# A nanobody interface with a DUF192 protein

The target is a DUF192 domain-containing protein from Verrucomicrobiota.

Target sequence: MNKLLRHIILFLAVLLSACDDKTRNKNDGPKTRFSIQVGDKTVQARITCTEKERQRGLMHVKSMPENEGMLFLARKPEKHGFWMKNTLIPLDIGYFCSDGLLREVHPMYPRNLDSVHSLRDDIRYALEMNQGWFQQNGIIPGARLGLDSVADAIRRRGYSPNLWID

Starting nanobody, numbered sequentially along the chain: DVQLVESGGGLVQPGGSLRLSCAASGDTSNIFGTGWYRQAPGKQRELVATIWDDGDTYYADSVKGRFTISRDNAKNTVYLQMNSLRPEDTAVYYCNALKLGPELETVEYWGQGTLVTVSS

Folding the sequences together gives this model.
């Protein structure tokens, strides 16, 4: 087989693999809650895959079930700040590094315009939960975000985990 | 920039209906949420209803079942249909839009407000 025909076959194989990825659950979207491992606990979290979803966050949410939250994904490790503009319920934010380890937990108060910044500059993931959730569940720095569960959620949203997971 | 113009306010008897309009002009691309707030005399401004770019909606408990938010994308207009109006609905109603800015930040726009008075 010549080099040109080999490249055509490889190109077709890549296309067929991309088509197979399109068979995942089409009902999954920005509102879907995914089972995400956090230490020895499992939360039901929405994940933010677009900048509009990230900016919307939990704005105008009136209440959230005790075990539900939102996981924010960064494409690279960086310093993060989150604010509570238009957020009506008290939250805690947990900041995780690329290895999935929880490094920081901070309280966040409704409508506070001061950003709650990470102390570290290598944060890759942020999890917002109802205020008190981390303490009540014994989830402290050193707890591990289940990156396999995050990868599954990203695939179900129709994206490649490689965008957010090394 | 975005400009928001509210209309449709007025005086109505209890049990009546009004439809508010919020017409957006300017660069309306990347608006991801539009909502209505209200402020009664001596009260803080409160969120009434929101419609998101995906069609998802929110209603305050005080108006749920009586008010309906909707959007006409062709006219760049968001509506608030207010039914079964009560005296406690008396307020200045403000349109608010949330837009994704060029640095991927949230930019907020407000209209000037329209007065709704519900009085017997």
């Amino acid at each position: 087989m010549n080099k040109l025909l080999r490249h055509i076959i490889l190109f077709l194989a890549v296309l067929l693999s991309a088509c197979d990825d399109k068979t995942r659950n089409k009902n999954d979207g920005p509102k879907t809650r995914f089972s995400i491992q956090v230490g020895d606990k499992t939360v039901q979290a929405r994940i933010t895959c677009t900048e509009k979803e990230r900016q919307r966050g939990l704005m105008h949410v009136k209440s959230m079930p005790e075990n539900e939250g939102m996981l924010f994904l960064a494409r690279k490790p960086e310093k993060h700040g989150f604010w509570m503009k238009n957020t009506l319920i008290p939250l805690d934010i947990g900041y995780f590094c690329s290895d999935g380890l929880l490094r920081e937990v901070h309280p966040m108060y409704p409508r506070n315009l001061d950003s709650v910044h990470s102390l570290r500059d290598d944060i890759r993931y942020a999890l917002e939960m109802n205020q008190g959730w981390f303490q009540q569940n014994g989830i402290i720095p050193g707890a591990r975000l289940g990156l396999d569960s995050v990868a599954d959620a990203i695939r179900r949203r129709g994206y490649s985990p490689n965008l957010w997971i090394d | 920039d975005v400009q928001l113009v509210e209309s449709g306010g007025g005086l109505v008897q209890p049990g009546g209906s009004l439809r508010l309009s919020c017409a957006a002009s300017g660069d309306t691309s990347n608006i991801f949420g539009t909502g209505w707030y209200r402020q009664a005399p001596g009260k803080q401004r409160e969120l009434v209803a929101t419609i998101w770019d995906d069609g998802d909606t929110y209603y305050a408990d005080s108006v749920k079942g009586r008010f309906t938010i909707s959007r006409d994308n062709a006219k760049n207009t968001v509506y608030l249909q207010m039914n079964s109006l009560r005296p406690e609905d008396t307020a200045v109603y403000y349109c608010n839009a949330l837009k994704l800015g060029p640095e991927l930040e949230t930019v907020e726009y407000w209209g000037q407000g329209t007065l709704v008075t519900v009085s017997s």

All structures and binding effects here are computed estimates that only experiments could confirm.

## Polar contacts of CDR2 and CDR3

Step 1. What happens when the binder's Asp53 goes to Gly and Glu105 to Asp?

Prediction: The variant severely underperforms the starting design in silico and cannot be placed reliably. Asp53 in CDR2 forms a salt bridge with the target's Lys52, whereas Glu105 in CDR3 only grazes the target's Gln55. The lost bridge is the likelier cause, though both positions change together.

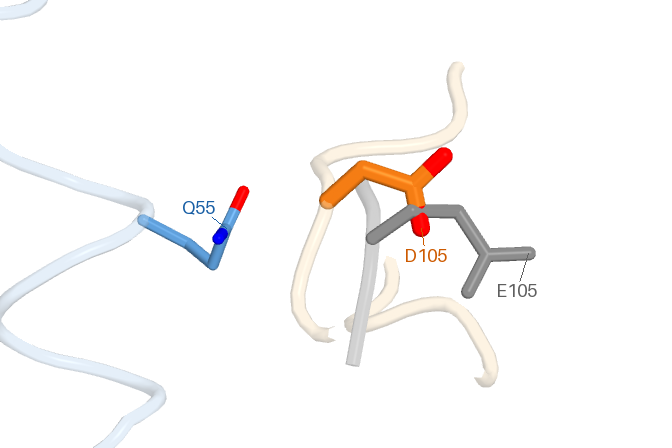
Glu105 to Asp, overlaid on the earlier pose near Gln55, with the old side chain gray, the new orange and target residues blue. Each close-up shows one of several predicted models, with close polar atoms joined by dashes; the text goes by what most predictions agree on, which may be fewer bonds.

Step 2. How does the binder respond to Leu104 to Ser with Thr106 to Arg?

Prediction: The modelled interaction is essentially unchanged. Like leucine, Ser104 touches the target's Glu51 and hydrogen-bonds through its backbone to Gln55. Arg106 trades threonine's hydrogen bonds with that glutamine for one to its backbone, and lies against both it and the target's Trp83. The starting design remains the incumbent, the best so far.

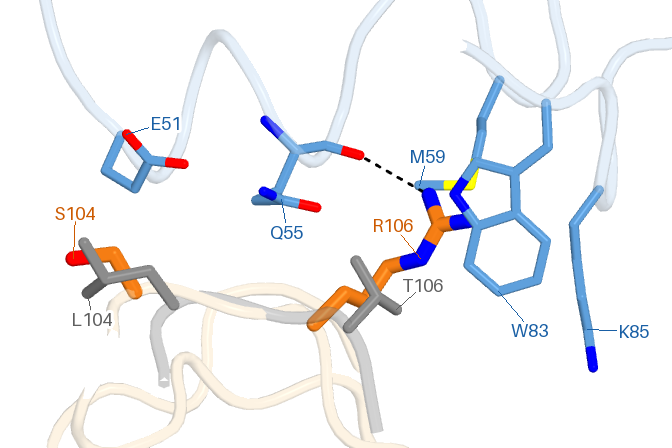
Leu104 to Ser and Thr106 to Arg, with the target's Glu51, Gln55 and Trp83.

Step 3. What follows from Thr50 to Leu and Asp54 to His in CDR2?

Prediction: The modelled interface deteriorates sharply, leaving no dependable pose. Thr50 rests against the target's His60, and Asp54 pairs with its Arg56. Leucine may crowd the first contact, and histidine lacks the negative charge for the second.

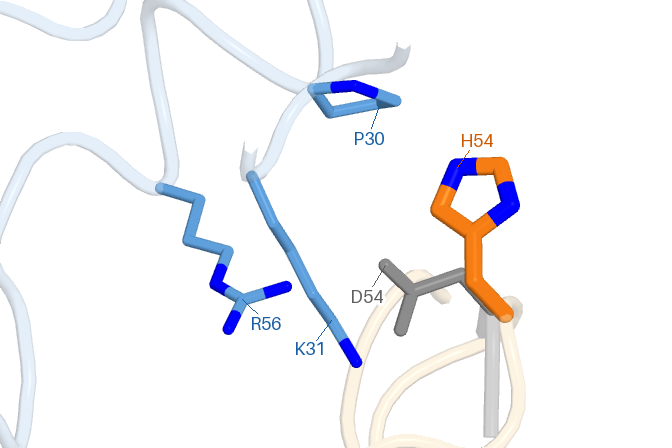
Asp54 to His, overlaid on the earlier pose near the target's Lys31 and Arg56.

Step 4. What does the binder's Asp53 to Asn do alone?

Prediction: It is expected to weaken binding, and the pose becomes uncertain. Asparagine keeps aspartate's size but not its charge, suggesting that the target's Lys52 needs an ionic partner.

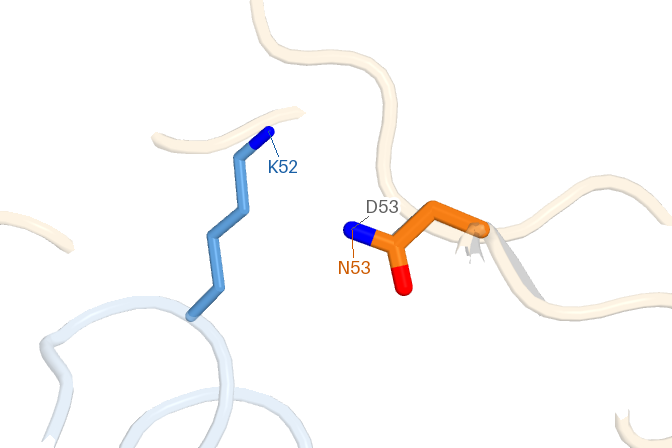
Asp53 to Asn, overlaid on the earlier pose beside the target's Lys52.

## Around the target's Met59 and Glu51

Step 5. What comes of Leu98 to Gly in CDR3?

Prediction: The design underperforms badly in silico, with no trustworthy placement. Leu98 only brushes the target's Met59, so contacts hardly explain this. Glycine may leave the loop too flexible or poorly supported.

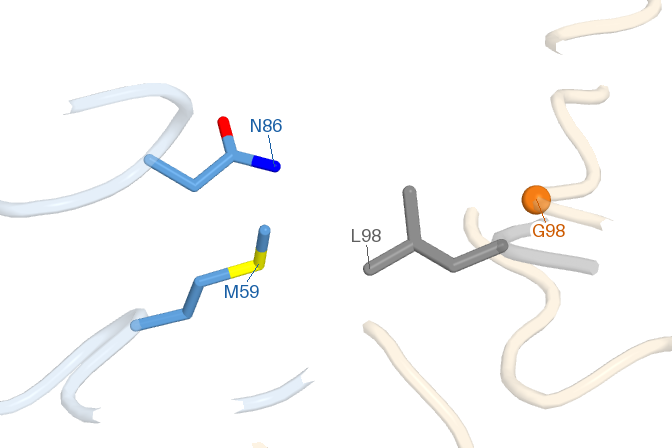
Leu98 to Gly, with the target's Met59 and Asn86.

Step 6. How do the binder's Trp52 to Glu and Leu104 to Ile fare?

Prediction: The modelled interaction gets much weaker, and its geometry is unresolved. Trp52 in CDR2 spreads across the target's Arg56, Met59 and His60, a surface glutamate is unlikely to cover. Isoleucine is a milder change at the contact with the target's Glu51, but may contribute.

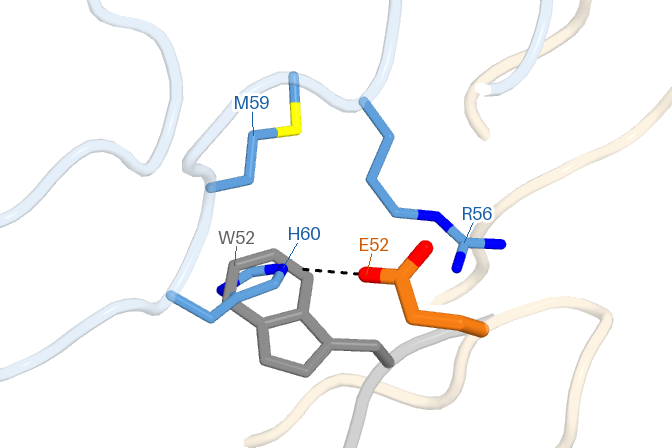
Trp52 to Glu, with the target's Arg56, Met59 and His60.

Step 7. What is the effect of Leu104 to Asn with Glu108 to Asp in CDR3?

Prediction: The modelled interface improves, and this design becomes the incumbent. Asn104 preserves the contacts with the target's Glu51 and Gln55. The shorter Asp108 keeps the salt bridge to the target's Lys85, while the binder's Thr106 takes over nestling against that lysine. The loop may fit more snugly, but neither replacement can be credited alone.

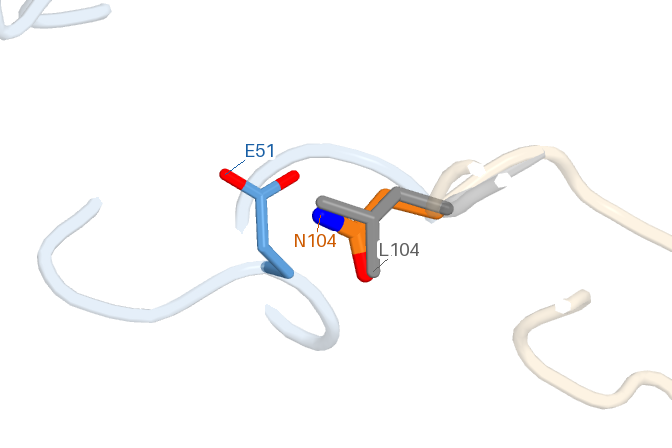
Leu104 to Asn beside the target's Glu51.

## Facing the target's Glu51 to Arg56 helix

Step 8. What if the binder's Phe32 goes to Tyr and Leu98 to Asp?

Prediction: The pair is predicted to weaken binding greatly, and no reliable pose emerges. Phe32 in CDR1 lies against the target's Lys52, Gln55 and Arg56, while Leu98 skims its Met59, Lys85 and Asn86. An added hydroxyl or a partly buried charge could be responsible.

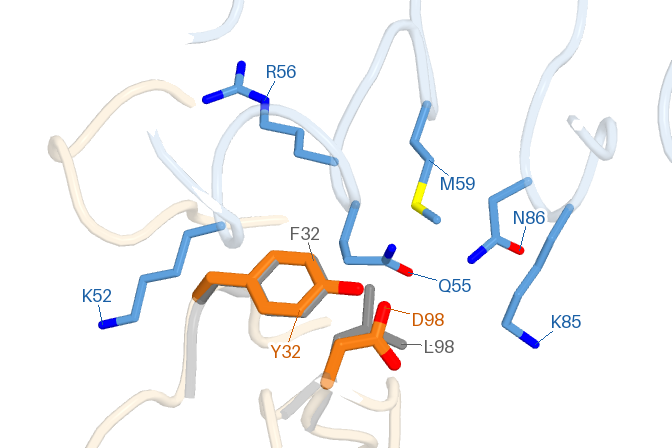
Phe32 to Tyr and Leu98 to Asp, overlaid on the earlier pose near the target's Lys52, Gln55, Arg56 and Met59.

Step 9. Where do Trp52 to Ser and Leu100 to Asn leave the binder?

Prediction: It heavily underperforms the incumbent in silico, without a credible pose. Serine removes the broad ring at position 52, and asparagine puts a polar group where Leu100 in CDR3 meets the target's Glu51, Lys52 and Gln55. Either change could cost nonpolar contact.

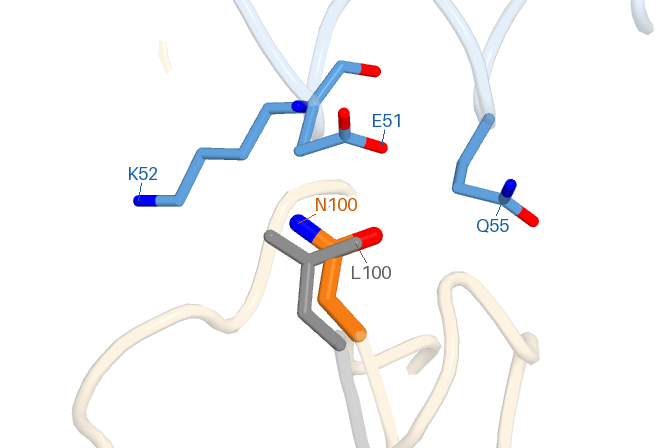
Leu100 to Asn, overlaid on the earlier pose near the target's Glu51, Lys52 and Gln55.

Step 10. How does the binder's Asp53 to Gln compare?

Prediction: The modelled interaction gets far weaker, and placement is doubtful. Glutamine is longer but neutral, so it too cannot form the salt bridge with the target's Lys52.

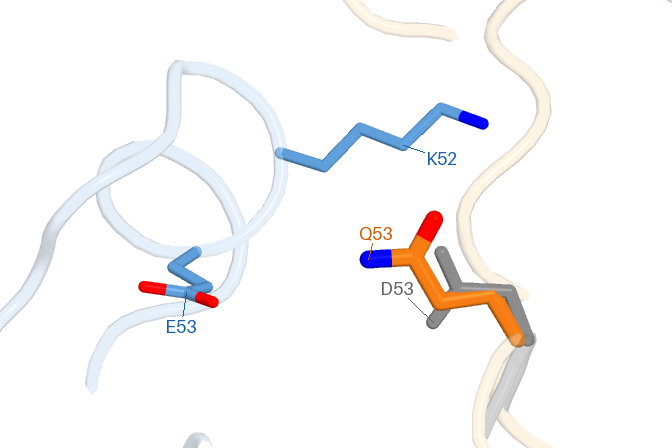
Asp53 to Gln, overlaid on the earlier pose near the target's Lys52 and Glu53.

Step 11. What results from Glu103 to Thr and Asn104 to Leu in CDR3?

Prediction: The variant performs on a par with the incumbent in silico, so Glu103 and Asn104 stay. Neither residue at 103 holds a lasting target contact, and Leu104 makes the same contacts as asparagine. This hints that Asp108 mattered more in step 7, without isolating it.

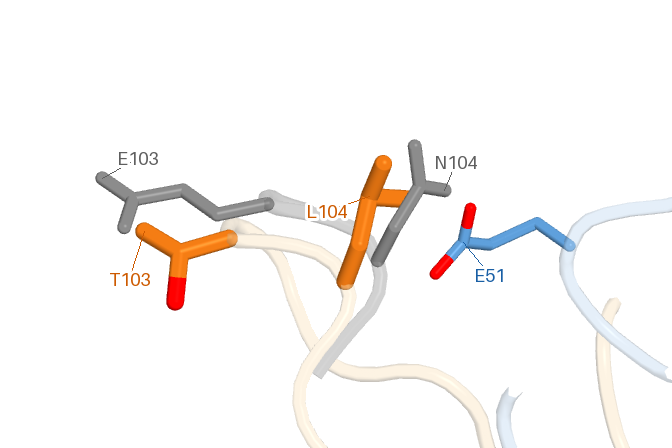
Glu103 to Thr and Asn104 to Leu, with the target's Glu51.

Step 12. What does Asp53 to Asn do in the present incumbent?

Prediction: The modelled interface deteriorates steeply, again with an uncertain pose. The altered CDR3 apparently cannot make up for losing the charge opposite the target's Lys52.

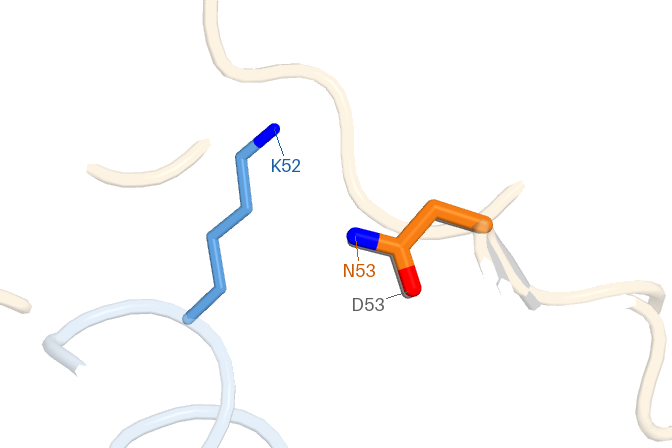
Asp53 to Asn, overlaid on the earlier pose with the target's Lys52.

Step 13. What about Phe32 to Trp in CDR1?

Prediction: A large loss of binding is predicted, with no settled placement. Tryptophan's double ring may not fit where phenylalanine meets the target's Lys52, Gln55 and Arg56. The tyrosine variant is consistent with limited room here.

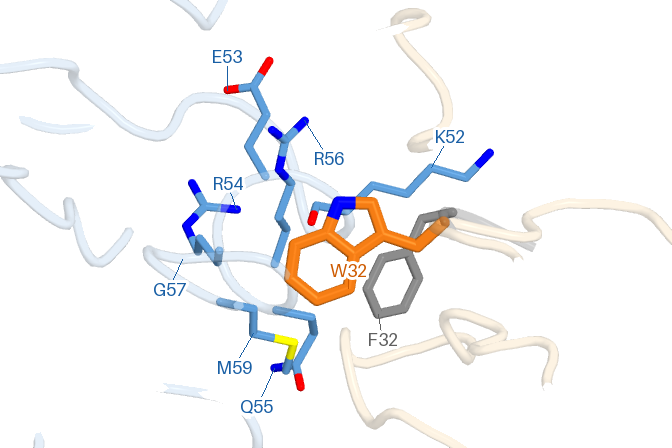
Phe32 to Trp, overlaid on the earlier pose near the target's Lys52, Gln55 and Arg56.

Step 14. How does Leu100 to Val in CDR3 turn out?

Prediction: It outperforms the incumbent in silico and takes its place. Valine touches the same target residues, Glu51, Lys52 and Gln55, so the contacts do not explain the gain. A compact nonpolar side chain may sit more comfortably against this helix.

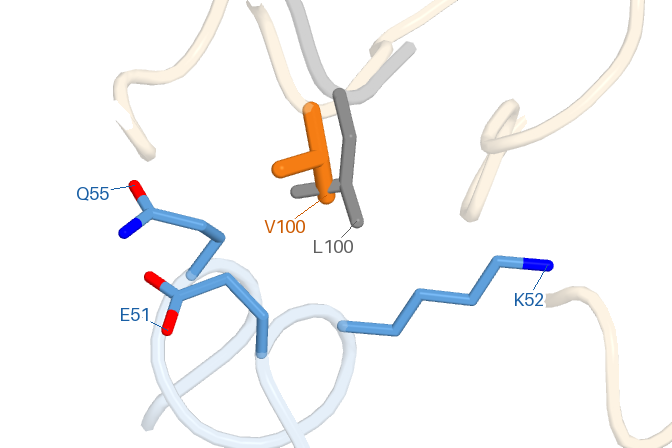
Leu100 to Val, with the target's Glu51, Lys52 and Gln55.

## The target's loops near Trp83 and His60

Step 15. What changes with Thr106 to His in CDR3?

Prediction: The modelled interaction gets much weaker. Histidine reaches the target's Trp83 but gives up the hydrogen bonds to Gln55 and the contact with Lys85. Arginine kept a bond to that glutamine in step 2, which suggests this link matters more than touching the tryptophan.

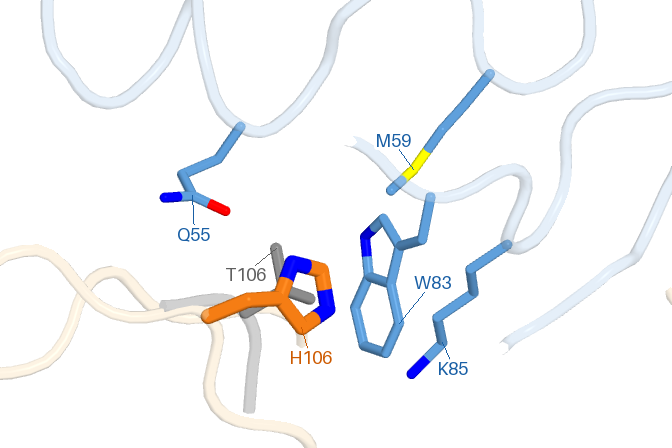
Thr106 to His, with the target's Gln55, Trp83 and Lys85.

Step 16. What does Tyr58 to Asp in CDR2 bring?

Prediction: The replacement is predicted to strengthen binding and is kept. Tyrosine touches the target's His60, Lys62 and Leu88, while aspartate touches only His60. Negative charge may suit this basic neighbourhood, although Asp58 forms no salt bridge.

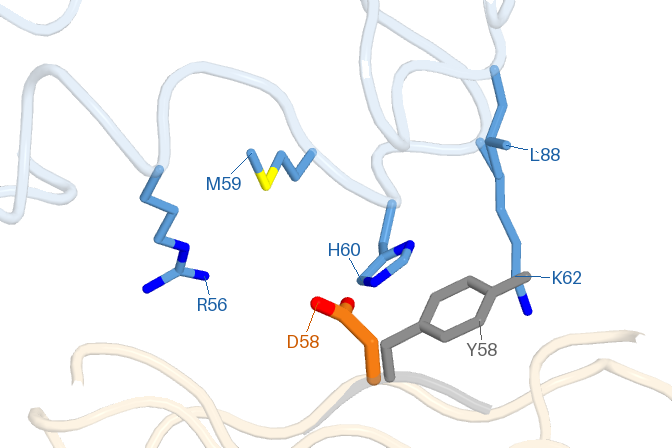
Tyr58 to Asp, with the target's His60, Lys62 and Leu88.

## What this target wants

The best design carries Tyr58 to Asp, Leu100 to Val, Leu104 to Asn and Glu108 to Asp. It far outperforms the start in silico, with a confidently modelled interface.

Final sequence: DVQLVESGGGLVQPGGSLRLSCAASGDTSNIFGTGWYRQAPGKQRELVATIWDDGDTDYADSVKGRFTISRDNAKNTVYLQMNSLRPEDTAVYYCNALKVGPENETVDYWGQGTLVTVSS

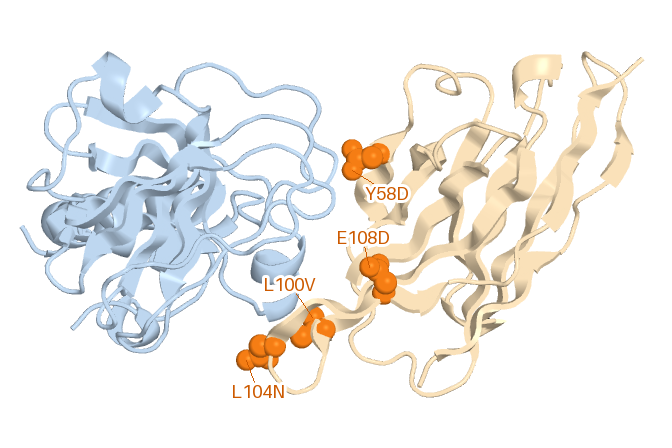
The final complex, with the target pale blue, the binder pale orange and changed side chains as orange spheres.

The predictions favor acidic binder residues facing the target's basic ones: Asp53 with Lys52, Asp54 with Arg56, Asp56 with Lys31 and Arg56, Asp61 with Lys62, and Asp108 with Lys85. Asp53 has the clearest support, while Asp56 and Asp61 are untested.

They also favor closely fitting side chains on the binder: Phe32 and a compact Val100 against the helix, Trp52 across the target's Arg56, Met59 and His60, and Asp58 rather than tyrosine beside that histidine. Position 106 appears to need a hydrogen bond to the target's Gln55, whereas 104 bonds through its backbone and accepts several side chains.

The models argue against neutralising Asp53, enlarging Phe32, stripping Leu98 to glycine or placing histidine at 106. Replacing Trp52 also looks risky, though that evidence comes only from paired replacements.